# Editing a minibinder against glycine cleavage system H protein

The target is a bacterial glycine cleavage system H protein: MNFPSDLHYTASHEWARVEPDGLITIGITSLAQDSLGELVYVELPALGRQFQPGESAAVVESTKAASDVYCPVAGEVTAVNESLSQNPQTVNESPYEQGWLYRVKPSEEAAKAVAALLNAEAYKAQAESNPS

The starting binder is: SRRERRRIIEFFREVLQLLRERYGRRPDGKRVRRRIFRELREVFEALERLADRAYDRFRRSVLRLLREDKIDELFRLIRQRRRRLQ

Predicted complex (target, then binder):
Amino acid sequence: MNFPSDLHYTASHEWARVEPDGLITIGITSLAQDSLGELVYVELPALGRQFQPGESAAVVESTKAASDVYCPVAGEVTAVNESLSQNPQTVNESPYEQGWLYRVKPSEEAAKAVAALLNAEAYKAQAESNPS
Amino acid sequence: SRRERRRIIEFFREVLQLLRERYGRRPDGKRVRRRIFRELREVFEALERLADRAYDRFRRSVLRLLREDKIDELFRLIRQRRRRLQ
């Protein structure tokens, strides 16, 4: 299972990438998509929605389960991955690249916003001690 | 098997497409979609085990009932599959 070292992670299996322009891209980890199986539907947040950390921002559904996707930071939605409406399986095929879900403008500076999140090593350690 | 799982995934996508076409503008459209997918997930294993002809009949019946907006009858059809599991 791959956990890119440049990403920040949550205990609930979201990843966050700080982009060069200070926006934060959000998706679900390779572990989360593997556990869910092939997705049939992704419910994305509306542009301009404001979130606090831990609020449900999206929903992913497979033939096995439906799961909330929580926003890891405080911020406002600036973009969503429109391609997932037609091709939700992209999340399974490319969870860290083409399978991104949405992007937020964080309420505070991006590095500060992600400072409390897990790095890849910490996430991997947590995932190994709590296999699903 | 892998083939049977694949056809069910495609069936879920067929249901989603029809729901977008028929229920996309209704105020209860998201609720209806979530309920239908929940019910179908509960019978996933039964659908996986169906022979091709029985599966095709079930699939066509679900899509027809959805096109005709016969939601109560649709849930009864799906639930009949759950009872056969028990």
């Amino acid at each position: 299972m791959n956990f890119p070292s440049d990403l920040h992670y949550t205990a609930s299996h979201e990843w966050a990438r700080v982009e060069p322009d200070g926006l934060i891209t959000i998706g679900i980890t390779s572990l989360a998509q593997d556990s869910l199986g092939e997705l049939v539907y992704v419910e994305l947040p509306a542009l301009g929605r404001q979130f606090q950390p831990g609020e449900s921002a999206a929903v992913v559904e497979s033939t096995k389960a439906a799961s909330d996707v929580y926003c890891p930071v405080a911020g406002e939605v600036t973009a969503v991955n429109e391609s997932l409406s037609q091709n939700p399986q992209t999340v399974n095929e490319s969870p860290y690249e083409q399978g991104w879900l949405y992007r937020v403008k964080p309420s505070e500076e991006a590095a500060k916003a992600v400072a409390a999140l897990l790095n890849a090593e910490a996430y991997k350690a947590q995932a190994e001690s709590n296999p699903s | 098997s892998r083939r049977e799982r694949r056809r069910i995934i495609e069936f879920f996508r067929e249901v989603l497409q029809l729901l977008r076409e028929r229920y996309g503008r209704r105020p209860d459209g998201k609720r209806v979609r979530r309920r239908i997918f929940r019910e179908l997930r509960e019978v996933f294993e039964a659908l996986e085990r169906l022979a091709d002809r029985a599966y095709d009949r079930f699939r066509r019946s679900v899509l027809r009932l959805l096109r005709e907006d016969k939601i109560d009858e649709l849930f009864r059809l799906i639930r009949q599959r759950r009872r056969r599991l028990q």

Every structure and effect on binding here is a computed prediction, and none has been measured.

Variant 1. Arg41→Tyr replaces an arginine on the binder's second helix that forms a salt bridge with the target's Glu61 and lies against its Thr63, Lys64 and Ala65. Compared with the starting design, our template, the binder is predicted to bind less readily. It has no reliable placement on the target, perhaps because a broad, rigid ring fits poorly against this loop.

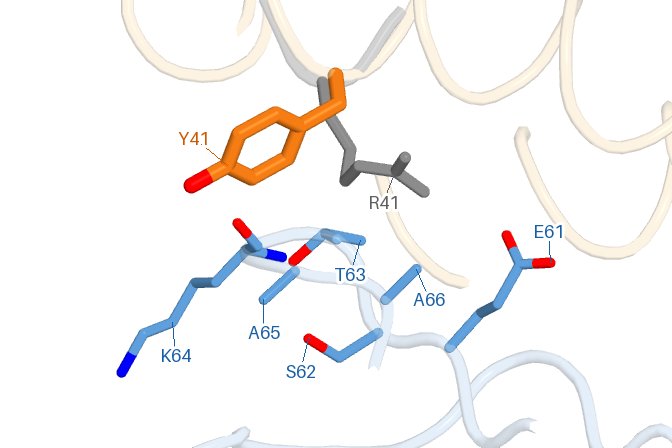
Arg41→Tyr overlaid on the template's pose near Glu61 and Thr63 to Ala65, with the old side chain gray, the new one orange and target residues blue. The close-ups each come from a single predicted structure, whose polar contacts are dashed; the text follows the consensus of the predictions, so the two can differ.

Variant 2. Arg20→Ser shortens a first-helix side chain that touches the target's Ser85 and hydrogen-bonds to its backbone. Should this edit be adopted, the target is expected to be held about as tightly. Ser20 makes no lasting contact, while the binder's Arg13 picks up packing against the target's Val40. The Ser85 contact seems dispensable, and the template stays unchanged.

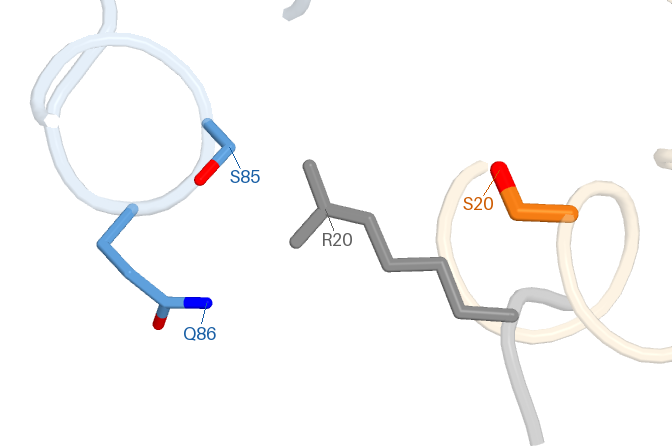
Arg20→Ser beside the target's Ser85 and Gln86.

Variant 3. Arg20→Asn + Arg33→Trp + Arg41→Met removes three arginines. Arg20 touches the target's Ser85, Arg41 its Glu61 and neighboring loop, and Arg33 rests on its Tyr41 while pairing with Glu43 and Glu61. Predicted recognition is poorer, with no dependable pose. Taking so much positive charge from an acidic surface may hurt, though no single edit can be blamed.

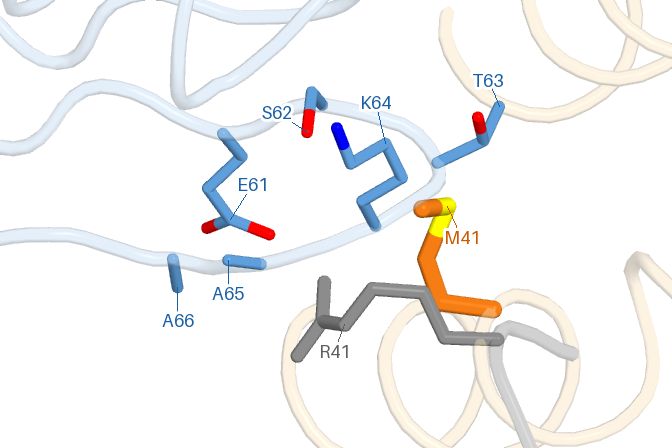
Arg41→Met overlaid on the template's pose, by target residues Glu61 to Ala66.

Variant 4. Arg6→Leu + Ile9→Val + Arg41→Phe alters both helices. Arg6 forms a salt bridge with the target's Glu38, Ile9 leans on that same glutamate, and Arg41 lies along its Thr63 loop. The binder is now modelled to bind less readily, and its position is uncertain. Another ring at 41 echoes variant 1, but weaker contact with Glu38 could matter as much.

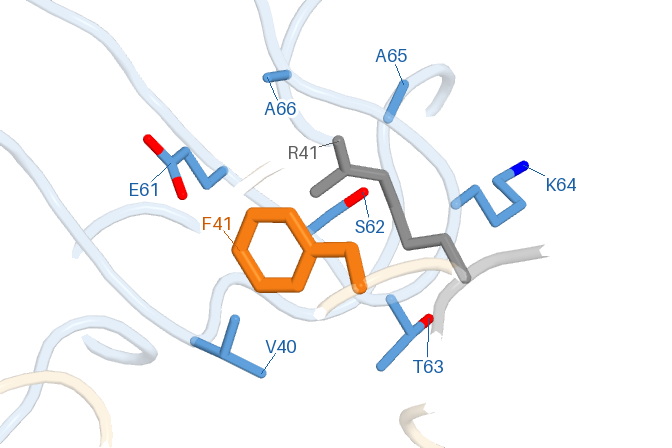
Arg41→Phe with the target's Val40 and Glu61 to Ala66.

Variant 5. Arg20→His changes only the arginine that meets the target's Ser85. With this edit in place, the target is expected to be held more weakly, and no clear binding arrangement emerges. Since serine is tolerated here, losing the Ser85 contact does not explain the result. The histidine ring itself may be an awkward fit.

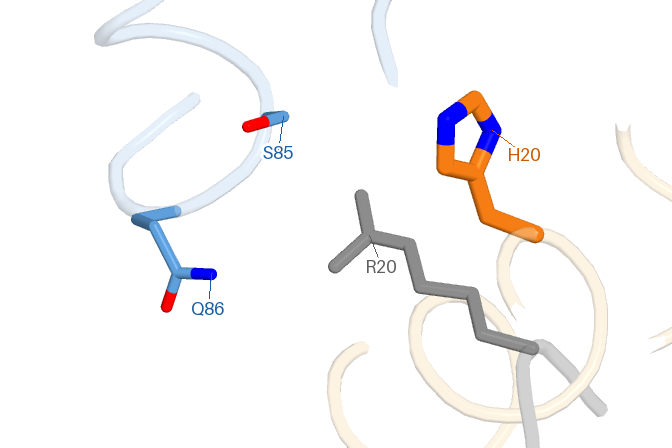
Arg20→His next to the target's Ser85 and Gln86.

Variant 6. Arg20→Ser + Phe37→Tyr + Phe44→Thr combines the earlier serine with edits to two second-helix rings: Phe37 sits on the target's Val40, and Phe44 on its Thr63. In this variant, computed recognition is poorer and the docking is unreliable. Ser20 is harmless alone, so suspicion falls on the added hydroxyl at 37, the lost ring at 44, or both.

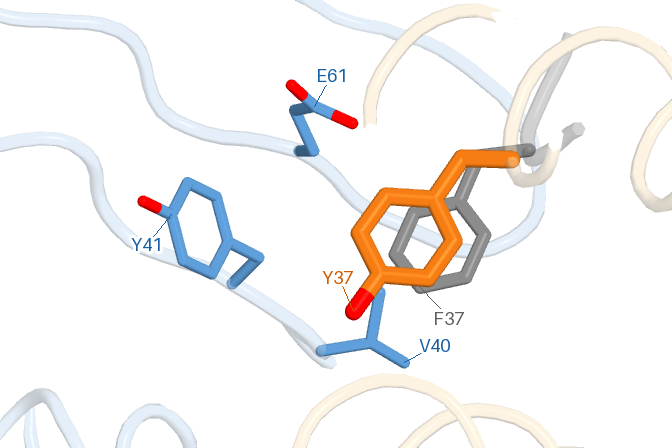
Phe37→Tyr near the target's Val40, Tyr41 and Glu61.

Variant 7. Arg34→Tyr replaces a second-helix arginine that pairs with the target's Glu43. The binder is predicted to bind less readily and finds no convincing pose. Tyrosine cannot form a salt bridge, which suggests that a long, positive side chain suits this acidic stretch of the target.

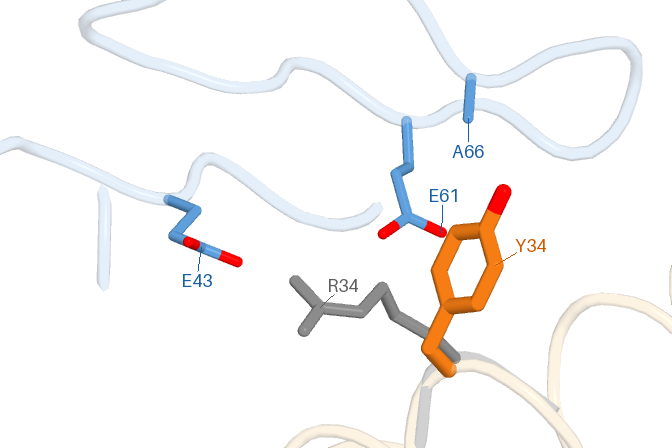
Arg34→Tyr overlaid on the template's pose, with the target's Glu43, Glu61 and Ala66.

Variant 8. Phe37→Trp enlarges the ring that rests on the target's Val40. Should it be adopted, the modelled hold on the target is weaker, and the binder's placement becomes doubtful. Tryptophan is still aromatic and largely nonpolar, so the likely problem is its size or shape against the target's strands.

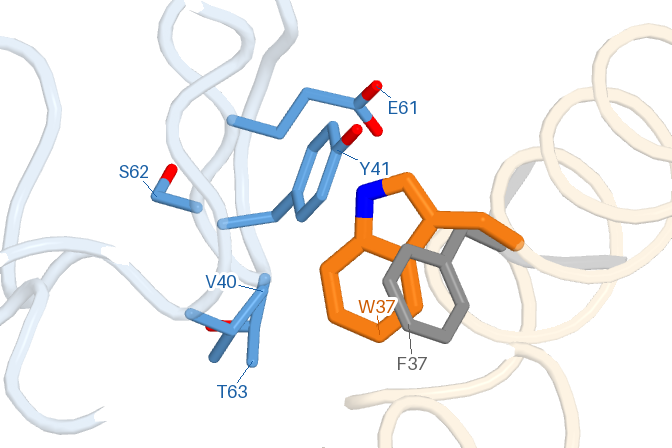
Phe37→Trp overlaid on the template's pose, near the target's Val40, Tyr41 and Glu61 to Thr63.

Variant 9. Phe12→Gly + Arg13→His + Lys30→Gln edits three interface residues. Phe12 covers the target's Val40 and Thr63, and Lys30 pairs with its Glu43. Arg13 pairs with the target's Glu38 and hydrogen-bonds to its Gln89 and the backbone of Leu39. Recognition is predicted to be poorer, with no settled pose. Packing and charge disappear together, and glycine may also loosen the helix.

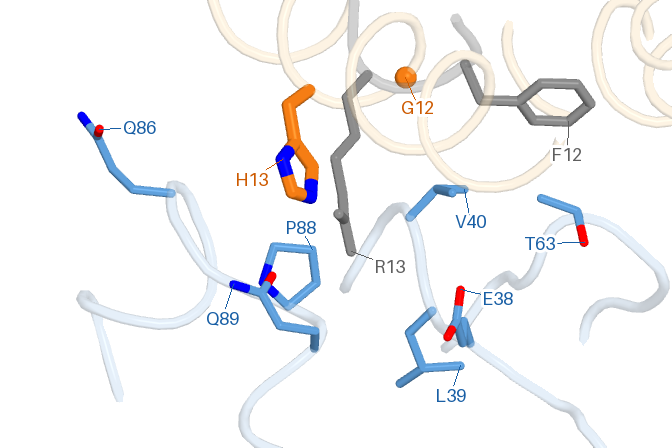
Arg13→His and Phe12→Gly with the target's Glu38 to Val40, Thr63 and Gln89.

Variant 10. Arg13→Leu + Arg20→Ser + Arg33→Trp replaces the arginines that reach the target's Glu38, Leu39 and Gln89 (Arg13), Ser85 (Arg20), and Tyr41, Glu43 and Glu61 (Arg33). The binder is expected to bind less readily, and its location is unclear. Neither leucine nor tryptophan can keep a salt bridge, making them likelier causes than the tolerated serine.

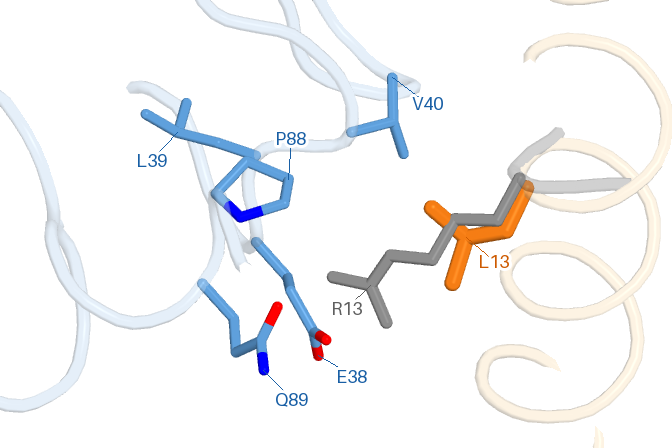
Arg13→Leu overlaid on the template's pose, by the target's Glu38 to Val40, Pro88 and Gln89.

Variant 11. Ile9→Glu puts an acid in place of the first-helix isoleucine that leans on the target's Glu38. With it, the target is predicted to be held more weakly, and no trustworthy pose remains. Repulsion between the glutamates is conceivable, but simply losing a compact, nonpolar contact could be enough.

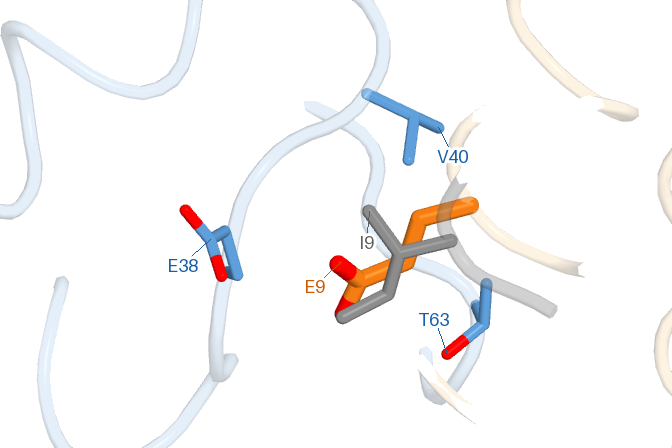
Ile9→Glu near the target's Glu38, Val40 and Thr63.

Variant 12. Phe12→Leu + Arg33→Val + Arg34→Ala trims three side chains. Phe12 touches the target's Val40 and Thr63, Arg33 its Tyr41, Glu43 and Glu61, and Arg34 its Glu43. Modelled recognition is poorer, and the complex is ill defined. Stripping charge opposite Glu43 plausibly hurts, in line with variant 7, although the smaller residue at 12 may contribute.

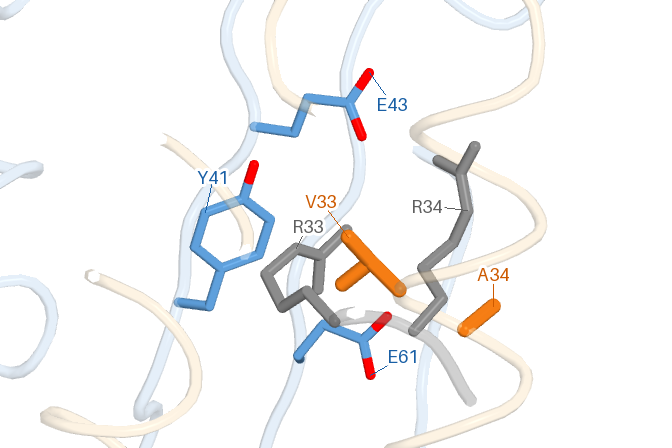
Arg33→Val and Arg34→Ala facing the target's Tyr41, Glu43 and Glu61.

Variant 13. Ile9→Lys places a positive charge where isoleucine touches the target's Glu38. The binder is predicted to bind less readily, again without a credible pose. Both charges now fare worse here, so the position probably needs isoleucine's nonpolar shape. A nearby acid does not guarantee a useful salt bridge.

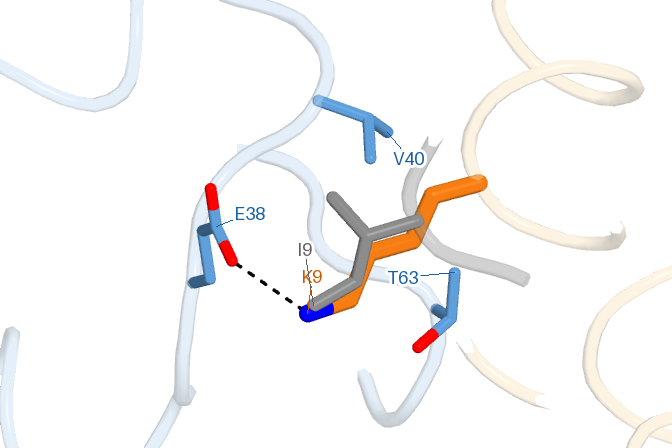
Ile9→Lys near the target's Glu38, Val40 and Thr63.

Variant 14. Phe44→Tyr adds a hydroxyl to the ring that sits against the target's Thr63. Should this edit be adopted, the target is predicted to be held far more tightly. Tyr44 packs against the same threonine and shows no new hydrogen bond, so the contacts do not explain the gain. A ring with a polar tip may simply suit this loop. This variant becomes the template.

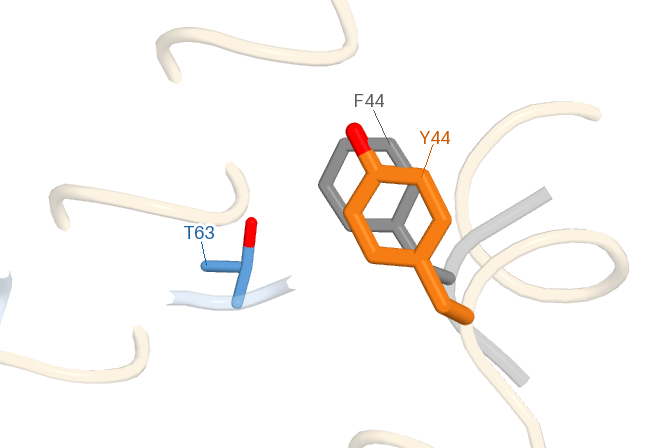
Phe44→Tyr beside the target's Thr63.

Variant 15. Phe12→Val + Arg34→Phe + Tyr44→Leu replaces the ring on the target's Val40 and Thr63, an arginine paired with its Glu43, and the new tyrosine on its Thr63. Computed recognition is far poorer than the template's, and the binder has no secure position. Both rings flanking Thr63 are gone, along with a salt bridge, and any of these losses could matter.

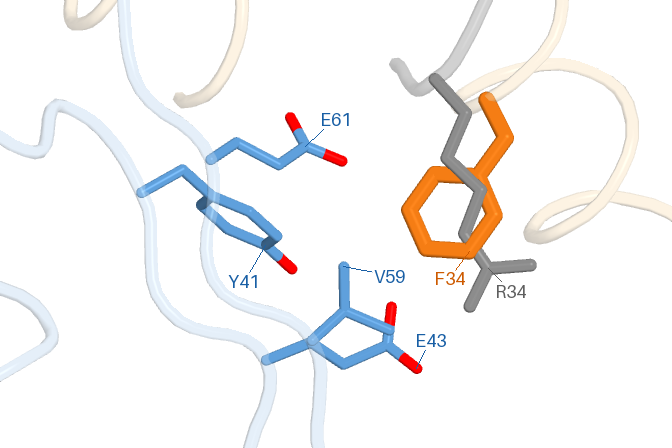
Arg34→Phe with the target's Tyr41, Glu43, Val59 and Glu61.

Variant 16. Gln17→Arg + Arg22→Val + Arg41→Ile changes two first-helix residues with no stable target contact, plus the arginine on the target's Glu61 and Thr63 loop. The binder is now predicted to bind far more readily, and this becomes the template. Ile41 gives up the salt bridge but keeps the packing on the target's Thr63, Lys64 and Ala65. Arg17 only grazes the target's Tyr41, and Val22 makes no regular contact.

The pose also shifts. The binder's Ile8 loses a contact with the target's Thr63. Its Arg13 leaves the target's Glu38 and Leu39, packing on Val40 and hydrogen-bonding to the backbones of Val40 and Ser85. A compact, branched residue at 41 may let the helices settle differently, but the three edits share the credit.

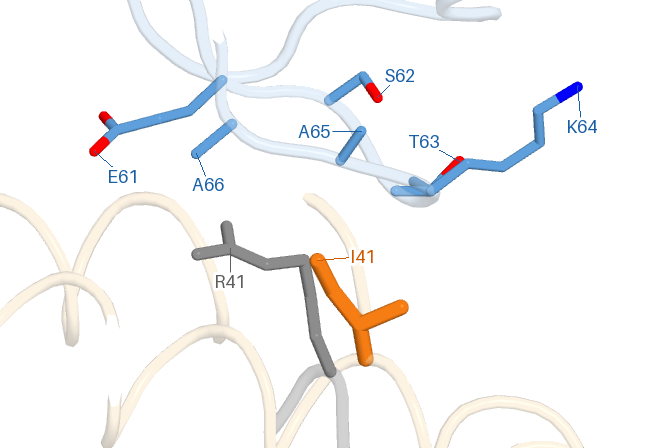
Arg41→Ile against target residues Glu61 to Ala66.

Variant 17. Arg13→Ile + Arg20→Glu + Ala54→Gly starts from this shifted pose. Arg13 contacts the target's Val40, Ser85 and Pro88, while Arg20 now lies on its Tyr41 and forms salt bridges with Glu43 and Glu61. Ala54, on the third helix, has no steady contact. With these edits, the predicted hold is far weaker and the pose unresolved. Likely causes include lost backbone hydrogen bonds at 13 and an acid facing acids at 20.

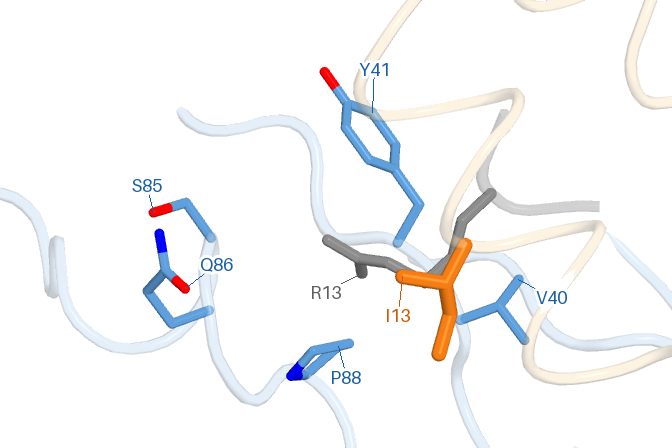
Arg13→Ile among the target's Val40, Tyr41, Ser85, Gln86 and Pro88.

Variant 18. Arg31→Glu reverses the charge of a second-helix residue with no persistent target contact. Recognition is predicted to be essentially intact. Glu31 also stays clear of the target, which probably explains the tolerance. The binder's Arg5 gains a salt bridge with the target's Glu38, to no clear benefit, and the template is kept.

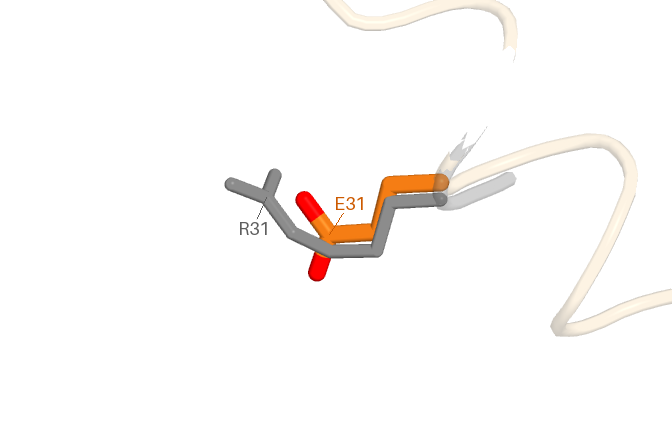
Arg31→Glu, with no target residue close enough to be drawn.

The best design overall is variant 16, carrying Gln17→Arg + Arg22→Val + Arg41→Ile + Phe44→Tyr. It is predicted to bind far better than the start, with a confidently modelled interface.

Its sequence is: SRRERRRIIEFFREVLRLLREVYGRRPDGKRVRRRIFRELIEVYEALERLADRAYDRFRRSVLRLLREDKIDELFRLIRQRRRRLQ

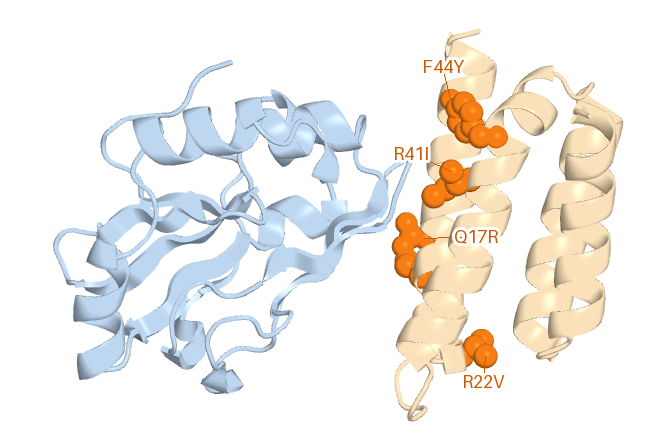
The final complex, with the target pale blue, the binder pale orange and side chains that differ from the start as orange spheres.

The predictions favor a binder with well-fitted packing residues surrounded by positive charge. On the first helix, they keep Ile9 against the target's Glu38, Phe12 on its Val40, and the unedited Leu16 across Val40, Tyr41 and Glu61. On the second, they favor Phe37 against the target's Glu61, and compact Ile41 and aromatic Tyr44 on its Thr63 loop. Tyr44 is the only gain traced to a single edit.

Long, basic side chains suit the rest. In the final model, the binder's Arg20 and Arg33 meet the target's Glu43, with Arg20 also reaching Glu61. Its Lys30 and Arg34 pair with the target's Asp68, and its Arg13 hydrogen-bonds to the target's backbone.

Single edits, all made on the starting design, argue against either charge at binder position 9, histidine at 20, tyrosine at 34 or 41, and tryptophan at 37. Combined edits warn, less specifically, against shrinking the rings at 12 and 44 or removing several basic interface residues at once.